Engineer: The target is a DUF7344 domain-containing protein from Halogranum, possibly just one domain of it: MSVEDRGSTFTIATTDDDLDADIPAETASDVFANARRRAVLTCLRDRDSTMEIDELAEAVAAEEFGTSREEVPEDRFERVLVSLHHTHLPKLADASIVSITQTNGVHVTGNAAAFEVLA

The starting antibody Fv is: VH: QVQLQESGPGLVKPSETLSVTCTVSGGSVEEELVKWGWIRQPPGKGLEWIGSILLSVHAYYNPSLKSRVTISVDTSKNQFSLKLSSVTAADTAVYYCARIALVDEPGDRGSYSRYIDHWGQGTLVTVSS VL: DIQMTQSPSTLSASVGDSVTITCRASQSIKYKLAWYQQKPGKAPKLLIYKASTLQSGVPSRFSGSGSGTEFTLTISSLQPDDFATYYCQQGSIRSLTFGQGTKLEIK

The predicted pose of the binder on its target:
């Protein structure tokens, strides 16, 4: 894997051999205790690891309610978007589990090591 | 006290782009449970919602206008803006910016109620040759 | 979208009268309705939200009622300051939809 730098979106990725060493087990256990934070990583894994924040919120809402994205109620989507913006993405970013870039919109990129911690 | 103030050119030529900016003071354009919106009122007529933006990231547009409308946020200036392309005389109106509260009602299982608790003073934009 | 039909379009009344303005939604919006007052040359002002909750600073002679598809704004003991245009607005979905307005005129 390579490190991508500069431009509108950055993805920090390491080889699979390095990924477990980059996320301490205690940190992963605390962050992933919350079901919504786990759903974020599930959705990012399924979409090649980078999504716009509102697309991510729609996918997470669909995952949580077991529906297609087209069938997610608007109020449910808005609640998820607010919580991702205010609470969950900051926590995931502080733990280096995701990265957030704000060039040409708000993009969220998952750390490959975090995908392997998911059940 | 939240206050909203519209600014922009009062005269726009047909086929060009109408642009209005709202400056927010006493609050943040990134405030949770708030959408920032645009409402217009043609002279002597009623109120029409143009669009809204949530958390500077997700915009909603009136379907009748959606092909011509863009709402954007400048968080560094605490402003949000409206652009309406390809204008005609029918787009002559007073343009209001608005703070749209999202009220969470627990007995309604996460269904929001949406109402405008603050309005700008309005700015007339005339589309004329 | 949800259409809002407001009646009457124009209402004439005298100081001291009580008046009622009706708003009808094309589908149930439960109690997610707001009322606004607009005076000439001014921005609208919020009067009532959630169908019946009075905004702070609004006189108690204003009251709202209804749920589902039918709503009323009642103004008792009209004052000169109450002659204005009134709008209802549904807040049940992402689109904000207004009634066409009711102009309350002095007789």

Where does it sit?

Analyst: On a mostly helical site, with acidic target residues Asp54, Glu74, Asp75 and Glu78 alongside Arg79, His85, His86 and the hydrophobic Ile53, Phe77, Leu81, Val82 and Val106. Numbering is sequential along each chain. All structures and outcomes here come from a prediction model, not from measurement.

Engineer: What happens with heavy-chain p.Leu54Met + p.Gly110Lys and light-chain p.Arg94Ser?

Analyst: Leu54 packs against target Glu78 and Leu81, Gly110 grazes Asp75 and Arg79, and Arg94 forms a salt bridge and backbone hydrogen bond with Glu74. The variant comes out far behind in the prediction, with no reliable pose. Serine cannot keep that salt bridge, but any of the edits could be responsible.

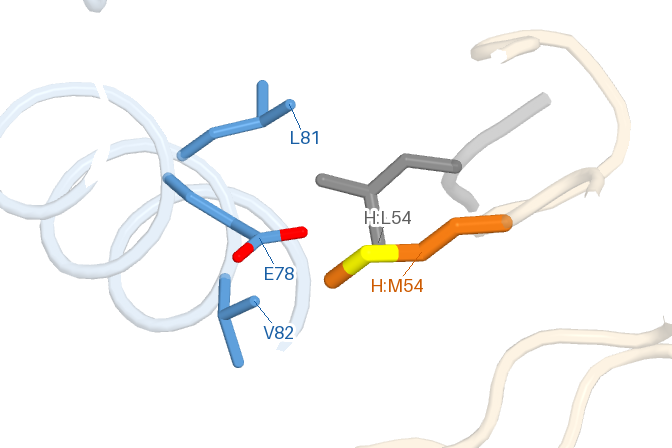
Heavy-chain p.Leu54Met by target Glu78, Leu81 and Val82, with the old side chain gray, the new orange and the target blue. Throughout, dashed lines are the polar contacts of just the one model drawn; the text counts only contacts that most of the models share.

Engineer: And heavy-chain p.Glu30Met alone?

Analyst: Glu30 only brushes target His85. Methionine comes out behind, its placement uncertain. So faint a contact does not explain why.

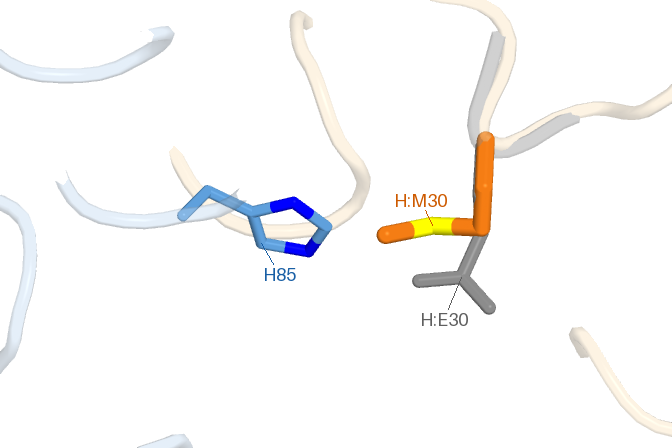
Heavy-chain p.Glu30Met near target His85, overlaid on the baseline pose.

Engineer: What about heavy-chain p.Glu30Asp + p.Leu54Phe + p.Ser111Arg + p.Tyr112Arg?

Analyst: Besides the contacts of Glu30 and Leu54, this involves Ser111, hydrogen-bonded to target Asp75, and Tyr112, which lies against Asp75, Glu78 and Arg79 and bonds to Asp75 through the backbone. The prediction puts it behind. Arg112 gains a salt bridge to target Glu78, but the pose shifts, and heavy-chain Glu32 leaves target Val82 and His86. The bulkier Phe54 and the arginines may not fit the original arrangement.

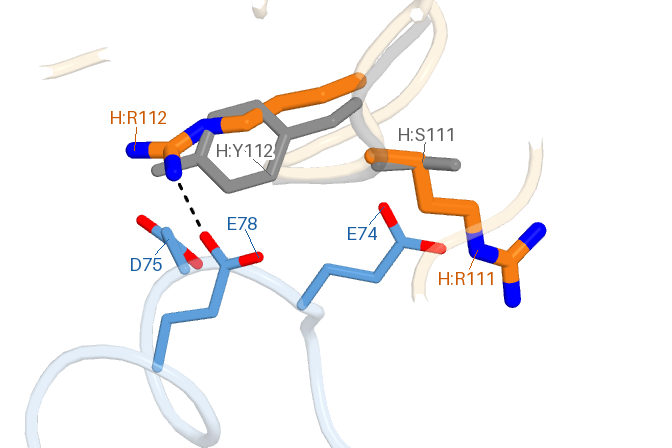
Heavy-chain p.Tyr112Arg + p.Ser111Arg by target Glu74, Asp75 and Glu78, with the old binder overlaid on the new pose.

Engineer: Take heavy-chain p.Tyr60Lys + p.Arg109Glu + p.Arg114Asn with light-chain p.Ile93Lys.

Analyst: Tyr60 contacts target Glu74 and hydrogen-bonds to Glu78, while Arg114 forms salt bridges with Asp75 and Glu78. Arg109 has no stable contact, and Ile93 skims Glu74. This falls far behind, without a dependable pose. Removing Arg114's charge from an acidic patch is a plausible cause.

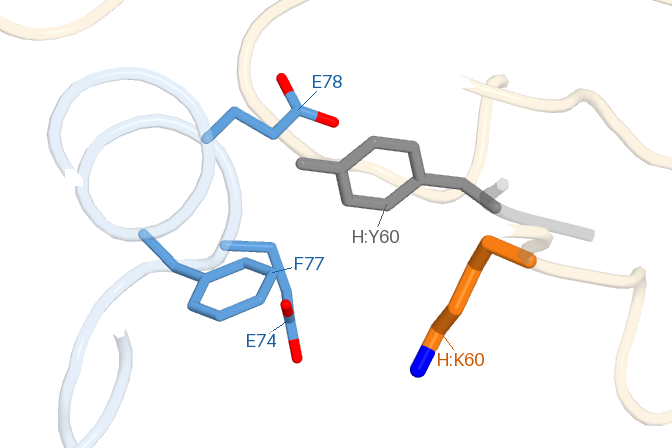
Heavy-chain p.Tyr60Lys by target Glu74, Phe77 and Glu78.

Engineer: How does heavy-chain p.Val57Ala + p.His58Asp + p.Asp104Phe + p.Tyr112Gly fare?

Analyst: Val57 nestles against target Ile53, Leu81 and Val106. His58 hydrogen-bonds to Asp54 and rests on Phe77, Asp104 pairs with Arg79, and Tyr112 covers Asp75, Glu78 and Arg79. The variant lands far behind, and the model cannot place it confidently. It probably suffers from lost packing and from an acid facing target Asp54.

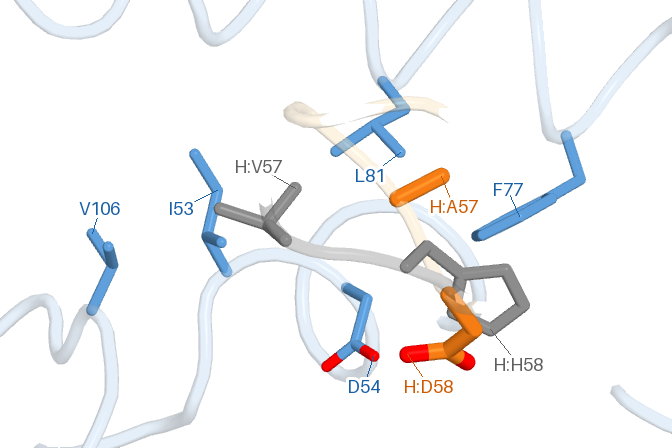
Heavy-chain p.Val57Ala + p.His58Asp by target Ile53, Asp54, Phe77, Leu81 and Val106, overlaid on the baseline pose.

Engineer: And heavy-chain p.Ser111Tyr?

Analyst: Ser111 has its hydrogen bond to target Asp75. Tyrosine comes out behind, with an unsettled pose. A rigid ring may fit poorly here.

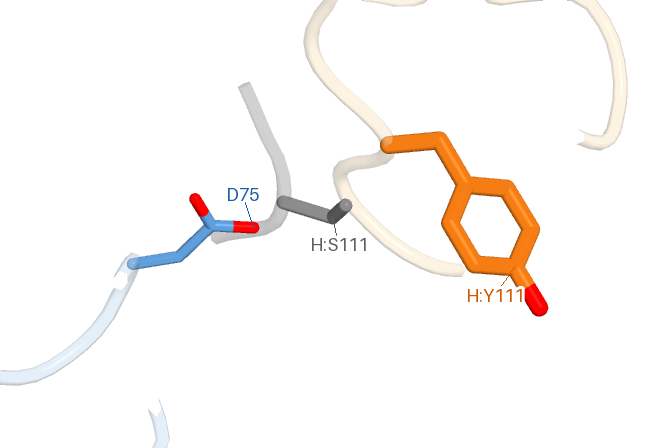
Heavy-chain p.Ser111Tyr near target Asp75, overlaid on the baseline pose.

Engineer: What does heavy-chain p.His58Val do?

Analyst: His58 touches target Asp54 and Phe77. The edit puts the design behind, and no trustworthy pose emerges. Histidine can both donate a hydrogen bond and lay a flat ring against a neighbor, which valine cannot, and that likely matters.

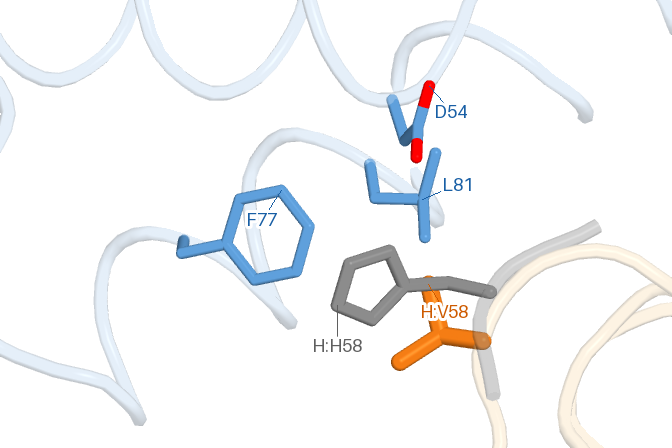
Heavy-chain p.His58Val by target Asp54, Phe77 and Leu81.

Engineer: And light-chain p.Arg94His?

Analyst: Arg94 engages target Glu74 through charge, packing and backbone. Histidine comes out ahead in the prediction and becomes the baseline. It keeps the packing and backbone bond, and trades the salt bridge for a hydrogen bond. A compact donor may suit this glutamate better than a long, flexible cation.

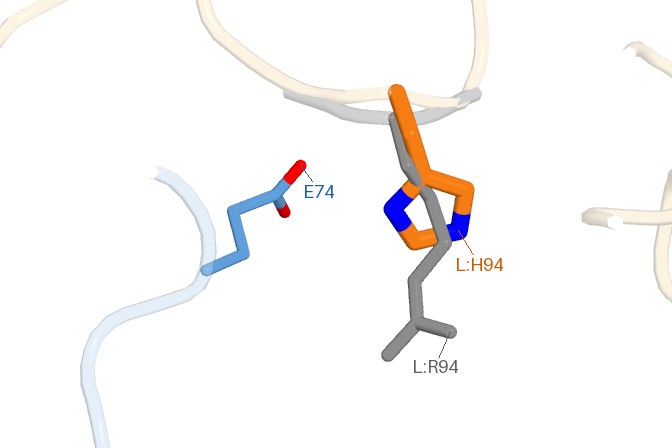
Light-chain p.Arg94His beside target Glu74.

Engineer: What about heavy-chain p.His58Lys + p.Ser111Lys + p.Tyr112Phe?

Analyst: His58 holds target Asp54, Ser111 now only skims Asp75 and Arg79, and Tyr112 packs against both. The set finishes far behind. Phe112 preserves tyrosine's contacts and Lys111 reaches target Asp75, but Lys58 loses Asp54, and neighboring Val57 lets go of target Leu81 and Val106. That points to position 58, without isolating it.

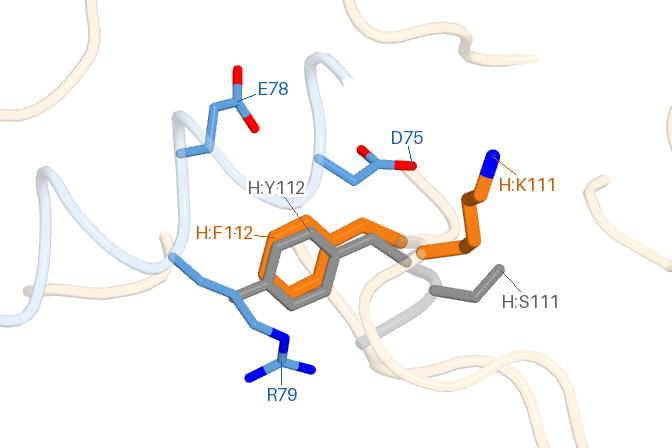
Heavy-chain p.Tyr112Phe + p.Ser111Lys by target Asp75, Glu78 and Arg79.

Engineer: Consider heavy-chain p.Val57Leu + p.Gly110Asp + p.Ser111Lys.

Analyst: Val57 sits among target Ile53, Leu81 and Val106, while Gly110 and Ser111 lightly touch Asp75 and Arg79. Predicted standing: far behind, with no firm pose. Leucine may crowd the hydrophobic patch, or the loop may need glycine's flexibility.

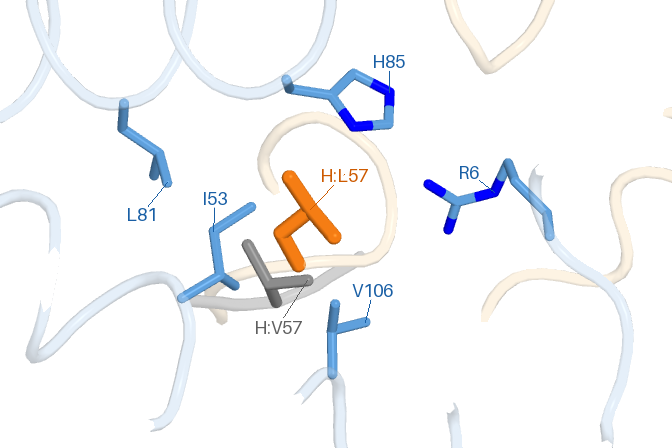
Heavy-chain p.Val57Leu by target Arg6, Ile53, Leu81, His85 and Val106.

Engineer: And heavy-chain p.Lys35Ser + p.Leu55Tyr + p.Leu102Thr + p.Tyr112Phe?

Analyst: Lys35 forms a salt bridge with target Glu78, which Leu102 grazes. Leu55 packs against Leu81, Val82 and His85, and Tyr112 against Asp75 and Arg79. The variant trails far behind and cannot be positioned reliably. The lost charge pair and the extra bulk at 55 are likely suspects.

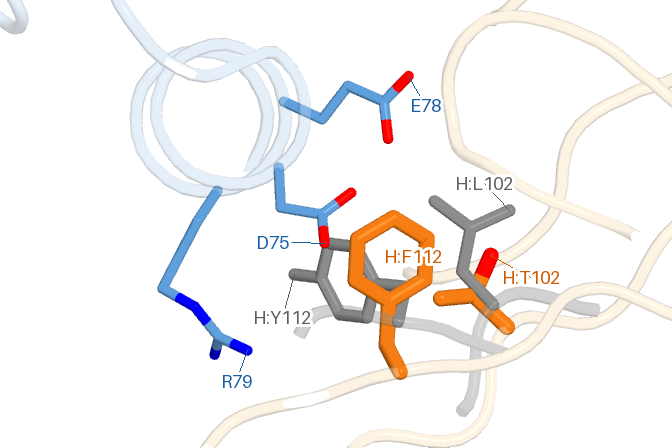
Heavy-chain p.Tyr112Phe + p.Leu102Thr by target Asp75, Glu78 and Arg79, overlaid on the baseline pose.

Engineer: How about heavy-chain p.Glu30Ile + p.Leu102Met + p.Tyr112Phe with light-chain p.Ile93Ser?

Analyst: Tyr112 lies on target Asp75 and Arg79. The others make glancing contacts: Glu30 with His85 and His86, Leu102 with Glu78, and Ile93 with Glu74. This comes out ahead, and all four edits enter the baseline. Ile30 now packs against target His85 and Met102 against Glu78, while Phe112 keeps its contacts and Ser93 stays marginal. Closer packing probably helps, though methionine's earlier result at 30 suggests hydrophobicity alone is not enough.

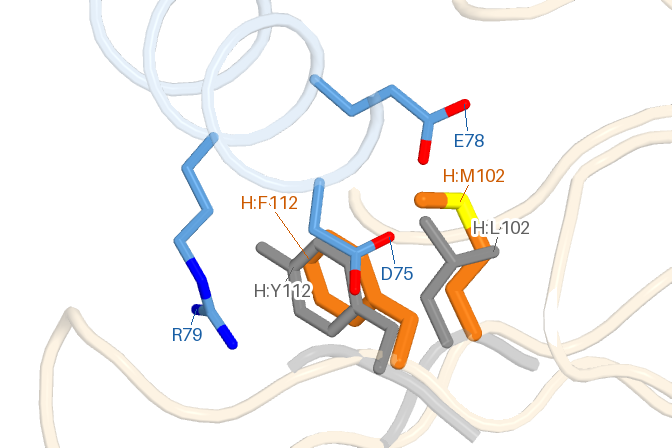
Heavy-chain p.Tyr112Phe + p.Leu102Met by target Asp75, Glu78 and Arg79.

Engineer: What follows from heavy-chain p.Tyr60Arg + p.Arg109Glu + p.Gly110Gln + p.Arg114Lys?

Analyst: Tyr60 hydrogen-bonds to target Glu78, Gly110 bonds to Arg79 through the backbone, and Arg109 has no lasting contact. Arg114 now bridges target Glu74, Asp75 and Glu78. The prediction leaves this step far behind. Arg60 pairs with target Glu74 and Glu109 takes over a backbone bond to Arg79, but Lys114 misses Glu74, and heavy-chain His58 loses its bond to target Asp54. Arginine's broad tip may span the acids better than lysine's.

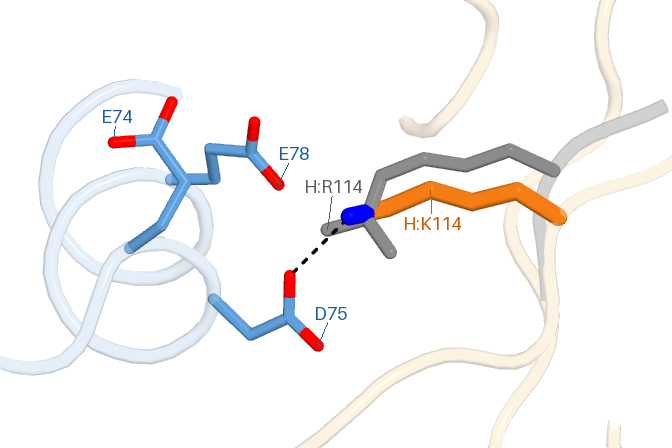
Heavy-chain p.Arg114Lys by target Glu74, Asp75 and Glu78.

Engineer: And heavy-chain p.Glu32Ala + p.Leu33Tyr + p.Ser111Lys?

Analyst: Glu32 rests against target Val82 and His86, Leu33 brushes Val82, and Ser111 skims Asp75 and Arg79. Together the edits come out ahead and join the baseline. Ala32 retains target His86, Tyr33 packs against Arg79 and Val82, and Lys111 against Asp75. The ring plausibly covers Val82 better than a charged side chain does, but no single edit can take the credit.

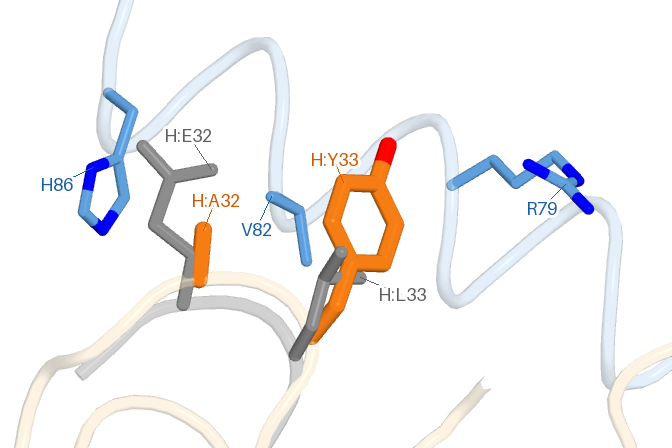
Heavy-chain p.Glu32Ala + p.Leu33Tyr by target Arg79, Val82 and His86.

Engineer: What about heavy-chain p.Ile30Val + p.Asp104Phe + p.Arg114Val?

Analyst: Ile30 packs against target His85 and has a backbone bond to His86. Asp104 pairs with Arg79, and Arg114 with the three acids. The variant comes out far behind. Val30 keeps those contacts and adds target Ser8, but Phe104 merely packs against Arg79, Val114 has no stable partner, and light-chain His94 loses its bonds to target Glu74. The missing salt bridges are the likeliest cause.

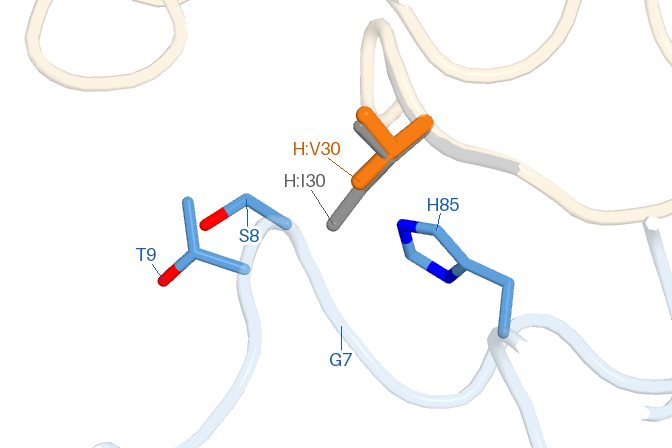
Heavy-chain p.Ile30Val by target Gly7, Ser8, Thr9 and His85, with the old binder overlaid on the new pose.

Engineer: Which design is best overall?

Analyst: The one carrying heavy-chain p.Glu30Ile + p.Glu32Ala + p.Leu33Tyr + p.Leu102Met + p.Ser111Lys + p.Tyr112Phe and light-chain p.Ile93Ser + p.Arg94His. It is far ahead of the start in the prediction, with a confidently modelled interface: VH: QVQLQESGPGLVKPSETLSVTCTVSGGSVIEAYVKWGWIRQPPGKGLEWIGSILLSVHAYYNPSLKSRVTISVDTSKNQFSLKLSSVTAADTAVYYCARIAMVDEPGDRGKFSRYIDHWGQGTLVTVSS VL: DIQMTQSPSTLSASVGDSVTITCRASQSIKYKLAWYQQKPGKAPKLLIYKASTLQSGVPSRFSGSGSGTEFTLTISSLQPDDFATYYCQQGSSHSLTFGQGTKLEIK

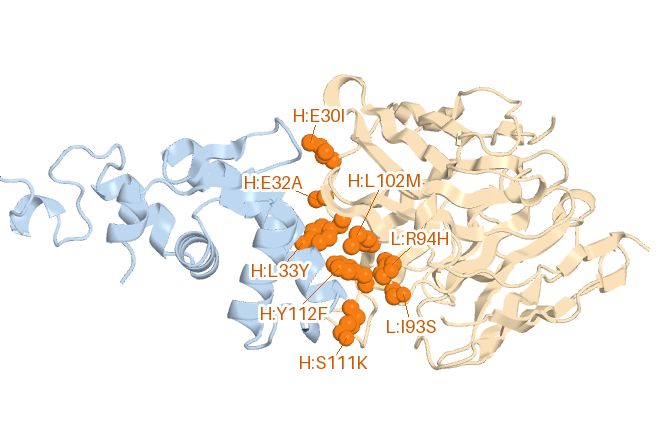
The final complex, target pale blue and binder pale orange, with changed side chains as orange spheres.

Engineer: So what does this target want?

Analyst: The predictions favor charge partners and hydrogen-bond donors for its acids: heavy-chain Arg114 across target Glu74, Asp75 and Glu78, heavy-chain Lys35 and Tyr60 at Glu78, heavy-chain His58 at Asp54, and light-chain His94 at Glu74. Target Arg79 takes heavy-chain Asp104, the rings of Tyr33 and Phe112, and a backbone bond from Gly110.

Aliphatic heavy-chain Leu54, Leu55 and Val57 cover the patch around target Leu81, with Ile30 and Met102 packing nearby. The predictions disfavor replacing heavy-chain His58, or putting methionine at 30 or tyrosine at 111. Changing heavy-chain Arg114, dropping the salt bridges of Lys35 or Asp104, and resizing the aliphatic trio also look best avoided, though that evidence comes only from combined edits.